Redesigning an antibody against an Aha1-like domain

A tryptophan on a helix, grouped with phenylalanines and methionines from neighbouring strands, marks a hydrophobic patch bordered by charged residues. The patch belongs to our target, Activator of Hsp90 ATPase homologue 1/2-like C-terminal domain-containing protein, and the binder is an antibody Fv. All structures and binding outcomes here are computed predictions, not measurements.

Target sequence: MEHEKKEITVKVQVNLSPHIVWEYWTDPEHIVNWNCASDDWHTPTAVNDLQQGGWFRWRMEAKDRSAGFDFEGRYDEIVPNEKIIYTMADGRRVKILFTNVDNNTLITETFDTETLNPADMQRAGWQAILDRFKYYVELNEK

Starting design: VH: QVQLVQSGAEVKKPGSSVKVSCKASGGTSSIPDVHWVRQAPGQGLEWIGRITQPFYIINYNQKFKGRATITADKSTSTAYMELSSLRSEDTAVYYCAREDVDGYNSLAYWGQGTLVTVSS VL: QIQLTQSPSSLSASVGDRVTITCSASSSIEYLYWYQQKPGKAPKAWIYYTNKLLSGVPSRFSGSGSGTDYTLTISSLQPEDFATYYCQQSHFGIWTFGGGTKVEIK

Co-folded model of the target and the binder:
């Protein structure tokens, strides 16, 4: 029998076209501004070699200086403005779709789960980053 | 001040497993970037693996993949490392350690170590 | 995984000597880290990002290097510097340590 809930999907609609959303999603100068689940964290640096077989490293830190780590992965597939597939440093896969919906963008992010945290907690954390991305892009383009 | 407190020394038979615990002391509810490092008597440091938050990323040294299992319990602020199929060369002091934010990718805080002795 | 080879494995030196320890990586890395360990104690973080000293580390210590070749230098060895030094790297979430260099008093 397959395991229940071995992947989770989160979504957000951004009221901007896919090519604008793609630029904000992939540019390290933007990644450092949106890549956190809450105001208690920030991403001081990001390296993003956006190509098949390229890798990324985004340094994430608690603002109170209590914790920090590198979020790392390798790109398996990139279709500009449409799709990103990457594998995290621990082997979990993430698939991101940028779907044009009436000149807006539906971002669909499907990630492999880990087994320590409840599924709802994992969903909430990944969704919070997407919601912050939406807020950041829409604020900066208006 | 945060301290890492490990479980006590253990003596094990070959072929068995050991599970070492590492608890953050001082009120912290999580242990980001907890690493496991061992040192056999008179030998160098050997990285076993790590577990990090918030994405709960786990990585292993290839040498230990399949034998080492790293887990954590957020409710008790405790990380665990289990090593299976023990042999005499697994006799070592096992440390948990964590990074200092100011010294990125540098293990600034170390537990007291747990001696695991594997003998028949 | 990236292997780190330290040289020498041990050395004997006198107080006041200049000491250089090397660490070679099996493939290019971005940064190298150094640790000091004294007998019976856990290692101490010493140098991070190749050449930056942790707080409390004496200025006689320095690190340098790039690509695959890195060094730790002690400009004028002091009695408290007799210890074993380890290099470490962390590419793509996989950490490795060098084999260590024991610095002994002559």
């Amino acid at each position: 029998m397959e395991h229940e809930k071995k992947e989770i999907t989160v979504k957000v609609q951004v009221n901007l076209s896919p090519h604008i959303v793609w630029e904000y999603w992939t540019d390290p100068e933007h990644i450092v501004n949106w890549n956190c689940a809450s105001d208690d964290w920030h991403t001081p640096t990001a390296v993003n070699d956006l190509q098949q077989g390229g890798w990324f490293r985004w340094r994430m830190e608690a603002k109170d200086r209590s914790a920090g780590f590198d979020f790392e992965g390798r790109y398996d597939e990139i279709v500009p403005n449409e799709k990103i597939i990457y594998t995290m440093a621990d082997g979990r896969r993430v698939k991101i779709l940028f779907t044009n919906v009436d000149n807006n963008t539906l971002i669909t992010e499907t990630f492999d789960t880990e087994t320590l945290n409840p599924a709802d907690m994992q969903r909430a954390g990944w969704q919070a980053i997407l919601d912050r991305f939406k807020y950041y892009v829409e604020l900066n383009e208006k | 001040q945060v301290q890492l407190v490990q479980s006590g020394a253990e003596v094990k038979k070959p072929g068995s497993s050991v599970k070492v615990s590492c608890k953050a002391s001082g009120g912290t509810s999580s242990i980001p970037d907890v690493h496991w490092v061992r040192q056999a008597p008179g030998q160098g440091l050997e990285w076993i693996g790590r577990i990090t938050q918030p994405f709960y990323i786990i990585n292993y040294n290839q040498k230990f993949k399949g034998r080492a299992t790293i887990t954590a319990d957020k409710s008790t602020s405790t990380a665990y490392m289990e090593l299976s199929s023990l042999r005499s060369e697994d006799t070592a002091v096992y440390y948990c350690a964590r990074e200092d934010v100011d010294g990125y990718n540098s293990l600034a805080y170390w537990g007291q170590g747990t001696l695991v002795t594997v003998s028949s | 995984q990236i292997q780190l080879t330290q040289s020498p494995s041990s050395l004997s030196a006198s107080v006041g000597d200049r000491v250089t320890i090397t660490c070679s990586a099996s493939s290019s890395i971005e940064y190298l880290y150094w640790y000091q360990q004294k007998p019976g104690k856990a290692p101490k973080a010493w140098i991070y990002y190749t050449n930056k000293l942790l707080s409390g580390v004496p200025s006689r210590f320095s690190g340098s290097g790039s690509g695959t070749d890195y060094t730790l230098t002690i400009s004028s060895l002091q009695p408290e510097d007799f210890a074993t030094y380890y290099c470490q790297q962390s590419h793509f979430g996989i950490w490795t340590f060098g084999g260590g260099t024991k610095v002994e008093i002559k």

Binder residues are marked VH or VL, and unmarked residues belong to the target. Numbering is sequential along each chain. At the start, CDR-H2 covers the hydrophobic patch, while CDR-H3 and the VL loops meet its more polar surroundings. Each trial modifies the best design so far and is compared with it.

1. What would you expect from serine in place of VH Asp102 and lysine in place of VH Tyr104, both in CDR-H3? Result: expect stronger binding, and both mutations carry forward. The serine gives up a salt bridge with Arg65. The lysine lies against Arg59, as the tyrosine does, but turns simple contact with Glu61 into a salt bridge. That pairing may help, though neither mutation is tested alone.

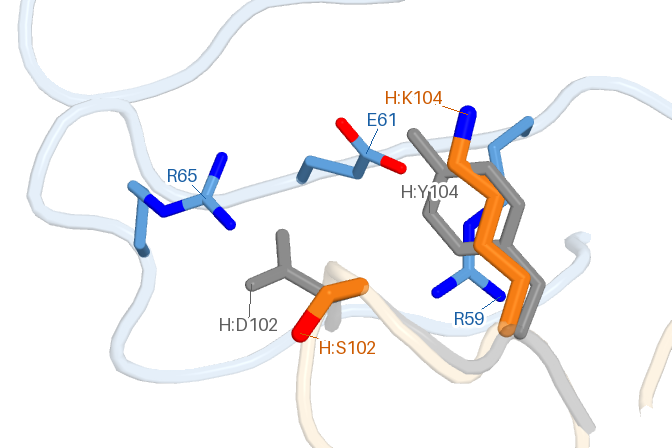
VH Ser102 and VH Lys104 near Arg59, Glu61 and Arg65, with old side chains gray, new ones orange and target residues blue. These views use one predicted model apiece and draw its polar contacts as dashes; the text follows the consensus of the predictions, so the two can differ.

2. How would you classify valine in place of VH Phe55 with arginine in place of VH Ile57, in CDR-H2: affinity-enhancing, affinity-reducing or neutral? Result: predicted to be strongly affinity-reducing. The phenylalanine nestles among Met60, Phe69, Phe71, Trp126 and Ile129, and the isoleucine meets Phe71 and Asp90. The variant cannot be placed reliably, so its contacts are unknown. Shrinking one hydrophobic side chain and giving the other position a charge plausibly spoils the fit.

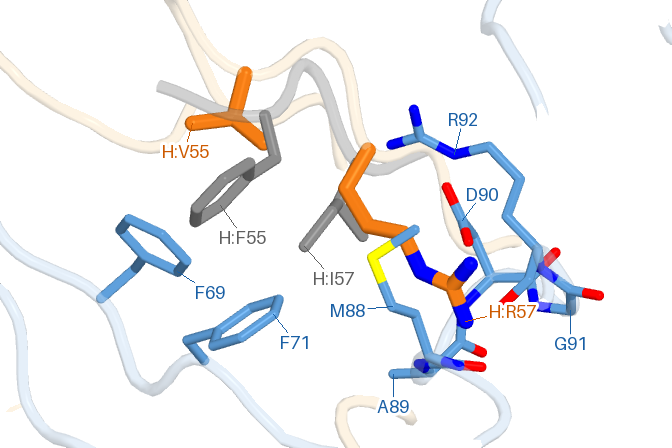
VH Val55 and VH Arg57, overlaid on the earlier design's pose, near Phe69, Phe71, Asp90 and Arg92.

3. True or false: glycine in place of VH Pro54, with phenylalanine in place of VL His91 in CDR-L3, leaves binding about equal? Result: false; predicted binding improves, and both mutations carry forward. The proline rests on Met60 and Phe69, whereas glycine only grazes Phe69. Either VL ring lies against Trp55, and VH Ile57 regains a contact with Met88 lost in trial 1. A more flexible loop or a less polar partner for Trp55 could be responsible.

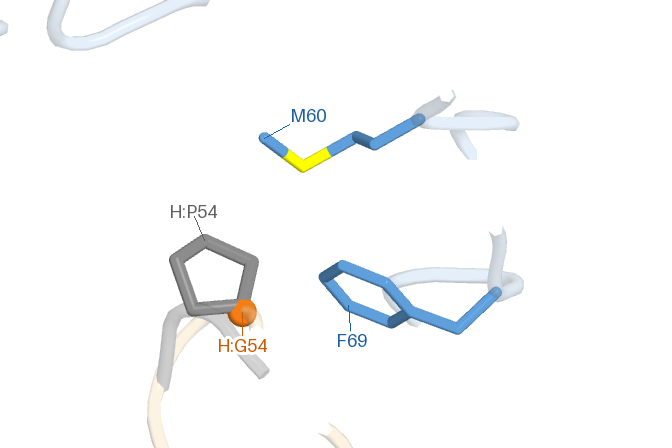
Glycine in place of VH Pro54, beside Met60 and Phe69.

4. What would you expect from lysine in place of VL Glu30, in CDR-L1, and histidine in place of VL Phe92, in CDR-L3? Result: expect much weaker binding. Reversing the charge removes a salt bridge with Arg57 and leaves the lysine without a stable partner. The histidine meets Trp55, abandoning the phenylalanine's packing across Glu72, Gly73, Arg74, Met88 and Ala89 and its backbone hydrogen bond to Glu72. VH Asn105 also loses its hydrogen bond to Asp70. Either mutation could be costly.

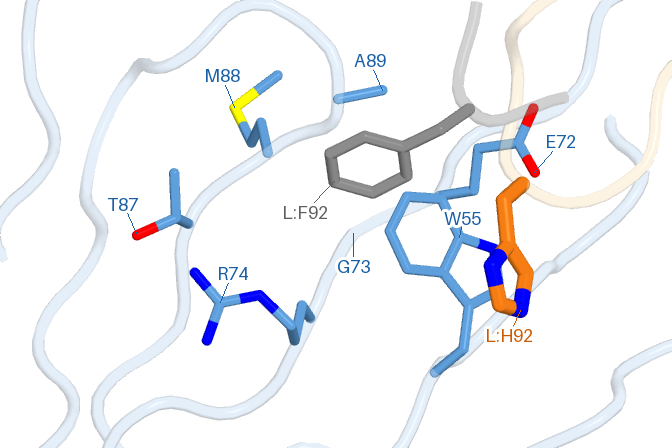
Histidine in place of VL Phe92, with Trp55, Glu72, Arg74 and Ala89.

5. Is glutamine in place of VH Asp33, in CDR-H1, affinity-enhancing, affinity-reducing or neutral? Result: sharply affinity-reducing in the prediction. The aspartate only brushes Ala67 and Gly68, while glutamine hydrogen-bonds to the Gly68 backbone. However, VH Glu99 loses its salt bridge with Arg59, VH Ile57 leaves Phe69, and VL Phe92 loses its backbone bond to Glu72. The longer, neutral side chain may gain its bond by disturbing the wider interface.

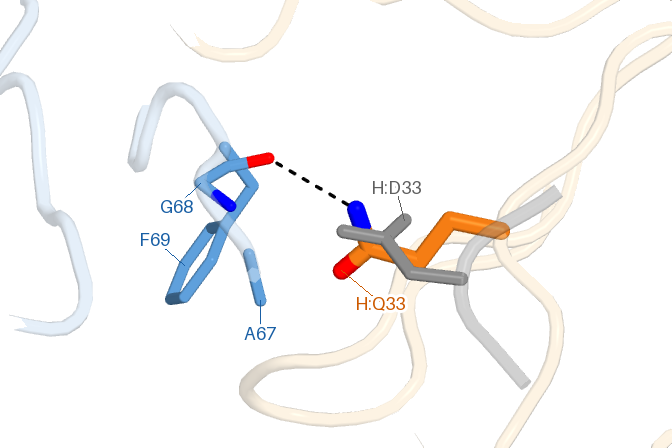
Glutamine in place of VH Asp33, beside Ala67, Gly68 and Phe69.

6. True or false: with phenylalanine in place of VH Gln53 and methionine in place of VH Gly54, binding stays about equal? Result: true, as modelled, and neither mutation is kept. VH position 53 trades Trp41 for Leu116, while the methionine reaches Trp41 and Phe69. Meanwhile VH Tyr56 leaves Asn117 and VH Ile57 leaves Phe69, so gains and losses may cancel.

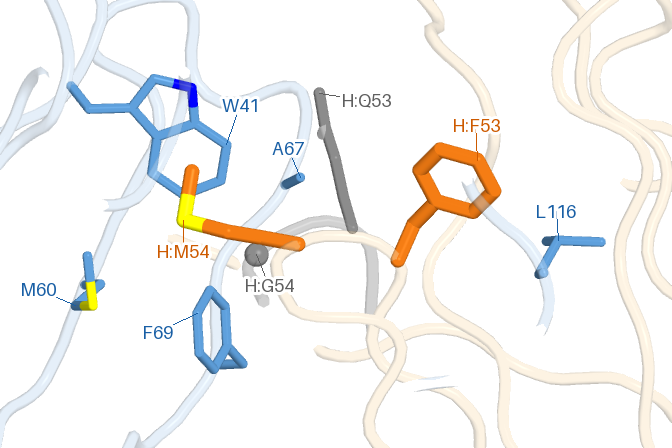
VH Phe53 and VH Met54, with Trp41, Phe69 and Leu116.

7. What would you expect from glycine in place of VH Phe55 and tyrosine in place of VH Gly103, in CDR-H3? Result: expect far weaker binding. Without its ring, VH position 55 merely skims Phe69 and Arg92, and its CDR-H2 neighbours lose Leu116, Met88 and Ala89. The tyrosine replaces a faint touch on Glu61 with no lasting contact. VH Lys104 recovers contacts with Arg59 and Glu61, but the emptied hydrophobic pocket probably outweighs them.

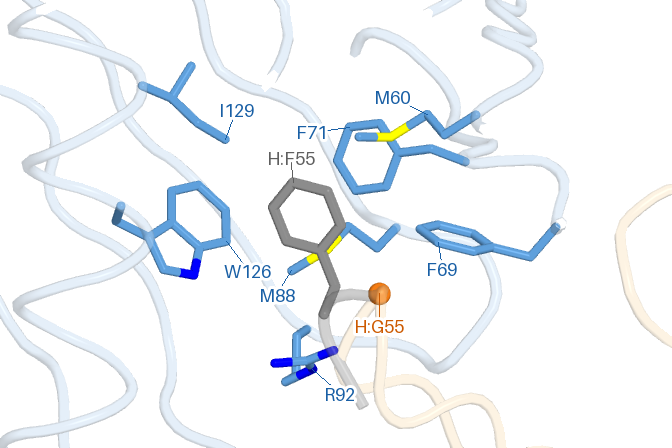
Glycine in place of VH Phe55, with Met60, Phe69, Phe71, Trp126 and Ile129.

8. How would you classify tryptophan in place of VH Phe55 with proline in place of VH Val101, in CDR-H3? Result: computed to be strongly affinity-reducing. Tryptophan keeps the phenylalanine's packing partners and its backbone hydrogen bond to Arg92. Proline retains Arg65, Ser66 and Ala67 but loses Gly68, and VH Gln53 leaves Trp41. These small changes do not explain so large a drop; a crowded pocket or a constrained CDR-H3 might.

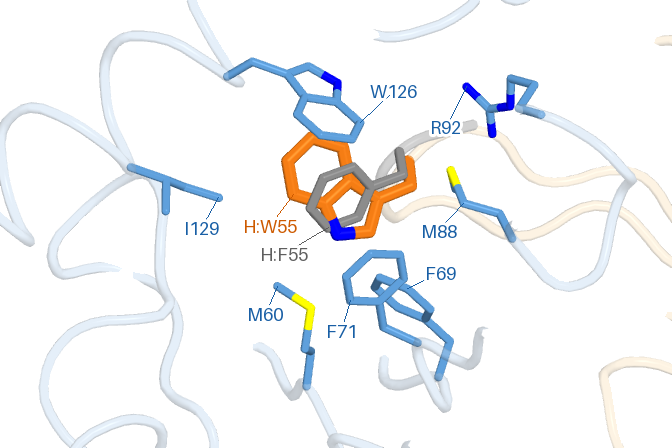
Tryptophan in place of VH Phe55, with Met60, Phe71, Arg92 and Trp126.

9. True or false: glutamate in place of VH Tyr56, in CDR-H2, binds about as well as the best design so far? Result: true, by prediction, and the tyrosine stays. Both side chains touch Glu114, Leu116 and Asn117. Glutamate adds a hydrogen bond to Asn117 but brings like charge near Glu114. Elsewhere, contacts form with Asp64 and Ser66, while VH Ile57 leaves Phe69 and VL Phe92 loses its bond to Glu72. These effects seem to balance.

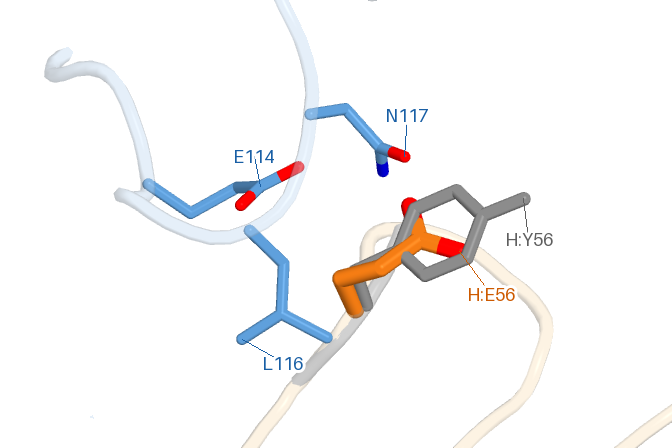
Glutamate in place of VH Tyr56, beside Glu114, Leu116 and Asn117.

10. What would you expect from threonine in place of VH Ile57? Result: expect weaker binding. Isoleucine spans Phe69, Phe71, Met88 and Asp90, whereas threonine retains only Asp90. Both branch close to the backbone, but threonine is shorter and polar, which probably makes it a poorer cover for this hydrophobic surface.

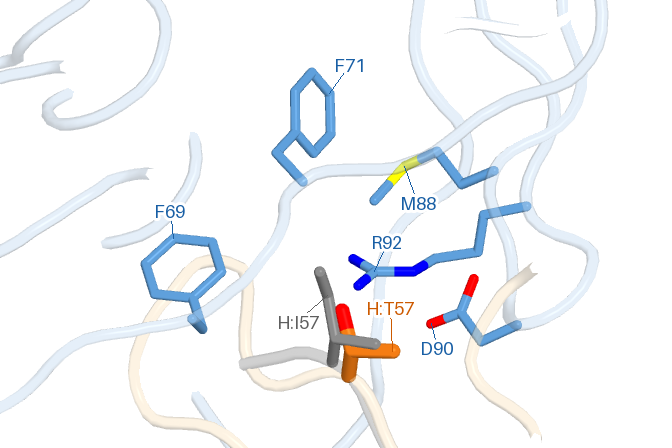
Threonine in place of VH Ile57, with Phe69, Phe71, Met88 and Asp90.

11. Does aspartate in place of VH Gly54, with glutamate in place of VH Asn105 in CDR-H3, enhance affinity, reduce it or leave it alone? Result: predicted affinity falls steeply. Beforehand, the glycine grazes Phe69 and the asparagine hydrogen-bonds to Asp70. The variant has no trustworthy bound arrangement, so we can only infer that an acid beside Phe69, repulsion from Asp70, or both are unfavorable.

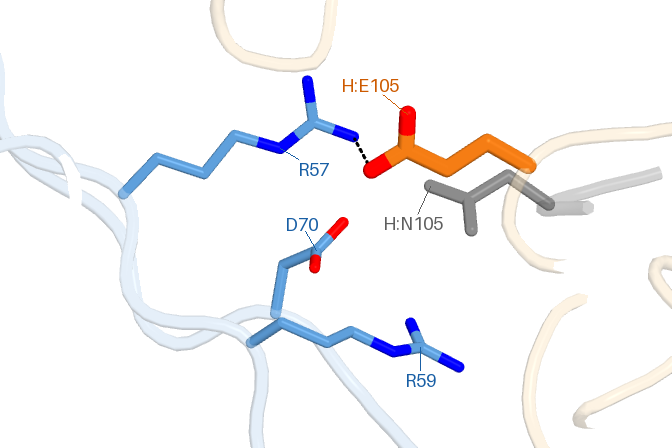
Glutamate in place of VH Asn105, with Arg57, Arg59 and Asp70.

12. True or false: leucine in place of VH Phe55 leaves binding about equal? Result: false; modelled binding is much weaker. Leucine keeps Phe69, Phe71, Trp126 and the backbone bond to Arg92, and adds Met88, but loses Met60 and Ile129. VH Gln53 also leaves Trp41, while VH Thr28 picks up Ser66. This lone mutation suggests that the pocket needs the ring's reach and shape as well as its hydrophobicity.

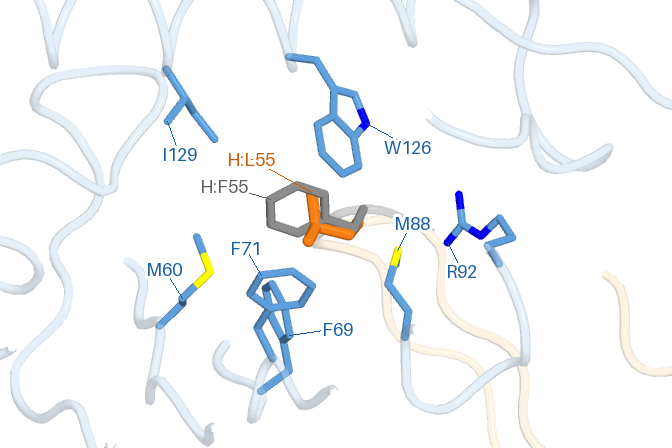
Leucine in place of VH Phe55, with Met60, Phe71, Met88, Trp126 and Ile129.

13. What would you expect from phenylalanine in place of VH Gly54? Result: expect stronger binding, and the mutation carries forward. Where glycine scarcely reaches Phe69, the ring settles against Ala37, Trp41, Met60 and Phe69, probably filling vacant hydrophobic space. VH Ile57 gives up Phe69, but VH Val2 meets Ser66, and VH Thr28 gains packing and a backbone hydrogen bond with Asp64.

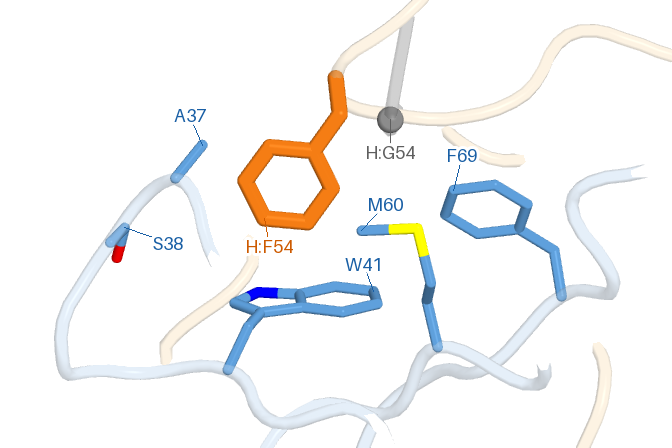
Phenylalanine in place of VH Gly54, with Ala37, Trp41, Met60 and Phe69.

14. With VH Phe54 now next door, how would you classify leucine in place of VH Phe55? Result: again predicted to be strongly affinity-reducing. Leucine holds Phe71 and the backbone bond to Arg92 but loses Met60, Met88, Trp126 and Ile129. VH Phe54 also slips off Ala37, and VH Thr28 loses its packing against Asp64. The neighbouring ring apparently cannot compensate.

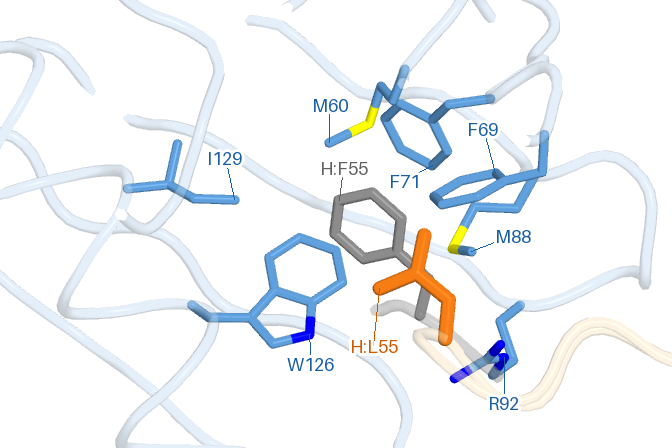
Leucine in place of VH Phe55, with Met60, Phe71, Arg92, Trp126 and Ile129.

The best design overall comes from trial 13 and carries VH Phe54, VH Ser102, VH Lys104 and VL Phe91. It is predicted to bind far better than the starting design, with a confidently modelled interface.

Final design: VH: QVQLVQSGAEVKKPGSSVKVSCKASGGTSSIPDVHWVRQAPGQGLEWIGRITQFFYIINYNQKFKGRATITADKSTSTAYMELSSLRSEDTAVYYCAREDVSGKNSLAYWGQGTLVTVSS VL: QIQLTQSPSSLSASVGDRVTITCSASSSIEYLYWYQQKPGKAPKAWIYYTNKLLSGVPSRFSGSGSGTDYTLTISSLQPEDFATYYCQQSFFGIWTFGGGTKVEIK

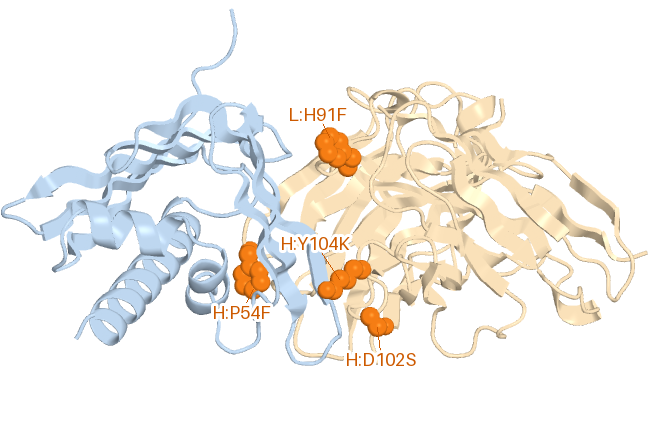
The final complex, with the target pale blue, the binder pale orange and side chains that differ from the start as orange spheres.

The predictions favor a hydrophobic core built by CDR-H2: phenylalanine at VH 55 reaching Trp126 and Ile129, phenylalanine at VH 54 against Trp41 and Phe69, and isoleucine at VH 57 over Phe71 and Met88. VH 56 is more tolerant, accepting tyrosine or glutamate.

Around that core, the favored design pairs VH Glu99 with Arg59, VL Glu30 with Arg57 and VH Asn105 with Asp70, and lays VL Phe92 across the strands. VH Ser102, VH Lys104 and VL Phe91 have support only from paired mutations, and none is a prominent contact in the final model.

The predictions argue against smaller side chains at VH 55, threonine at VH 57 and glutamine at VH 33. Less certainly, since these come in pairs, they disfavor tryptophan at VH 55, arginine at VH 57, proline at VH 101, acids at VH 54 and VH 105, lysine at VL 30 and histidine at VL 92.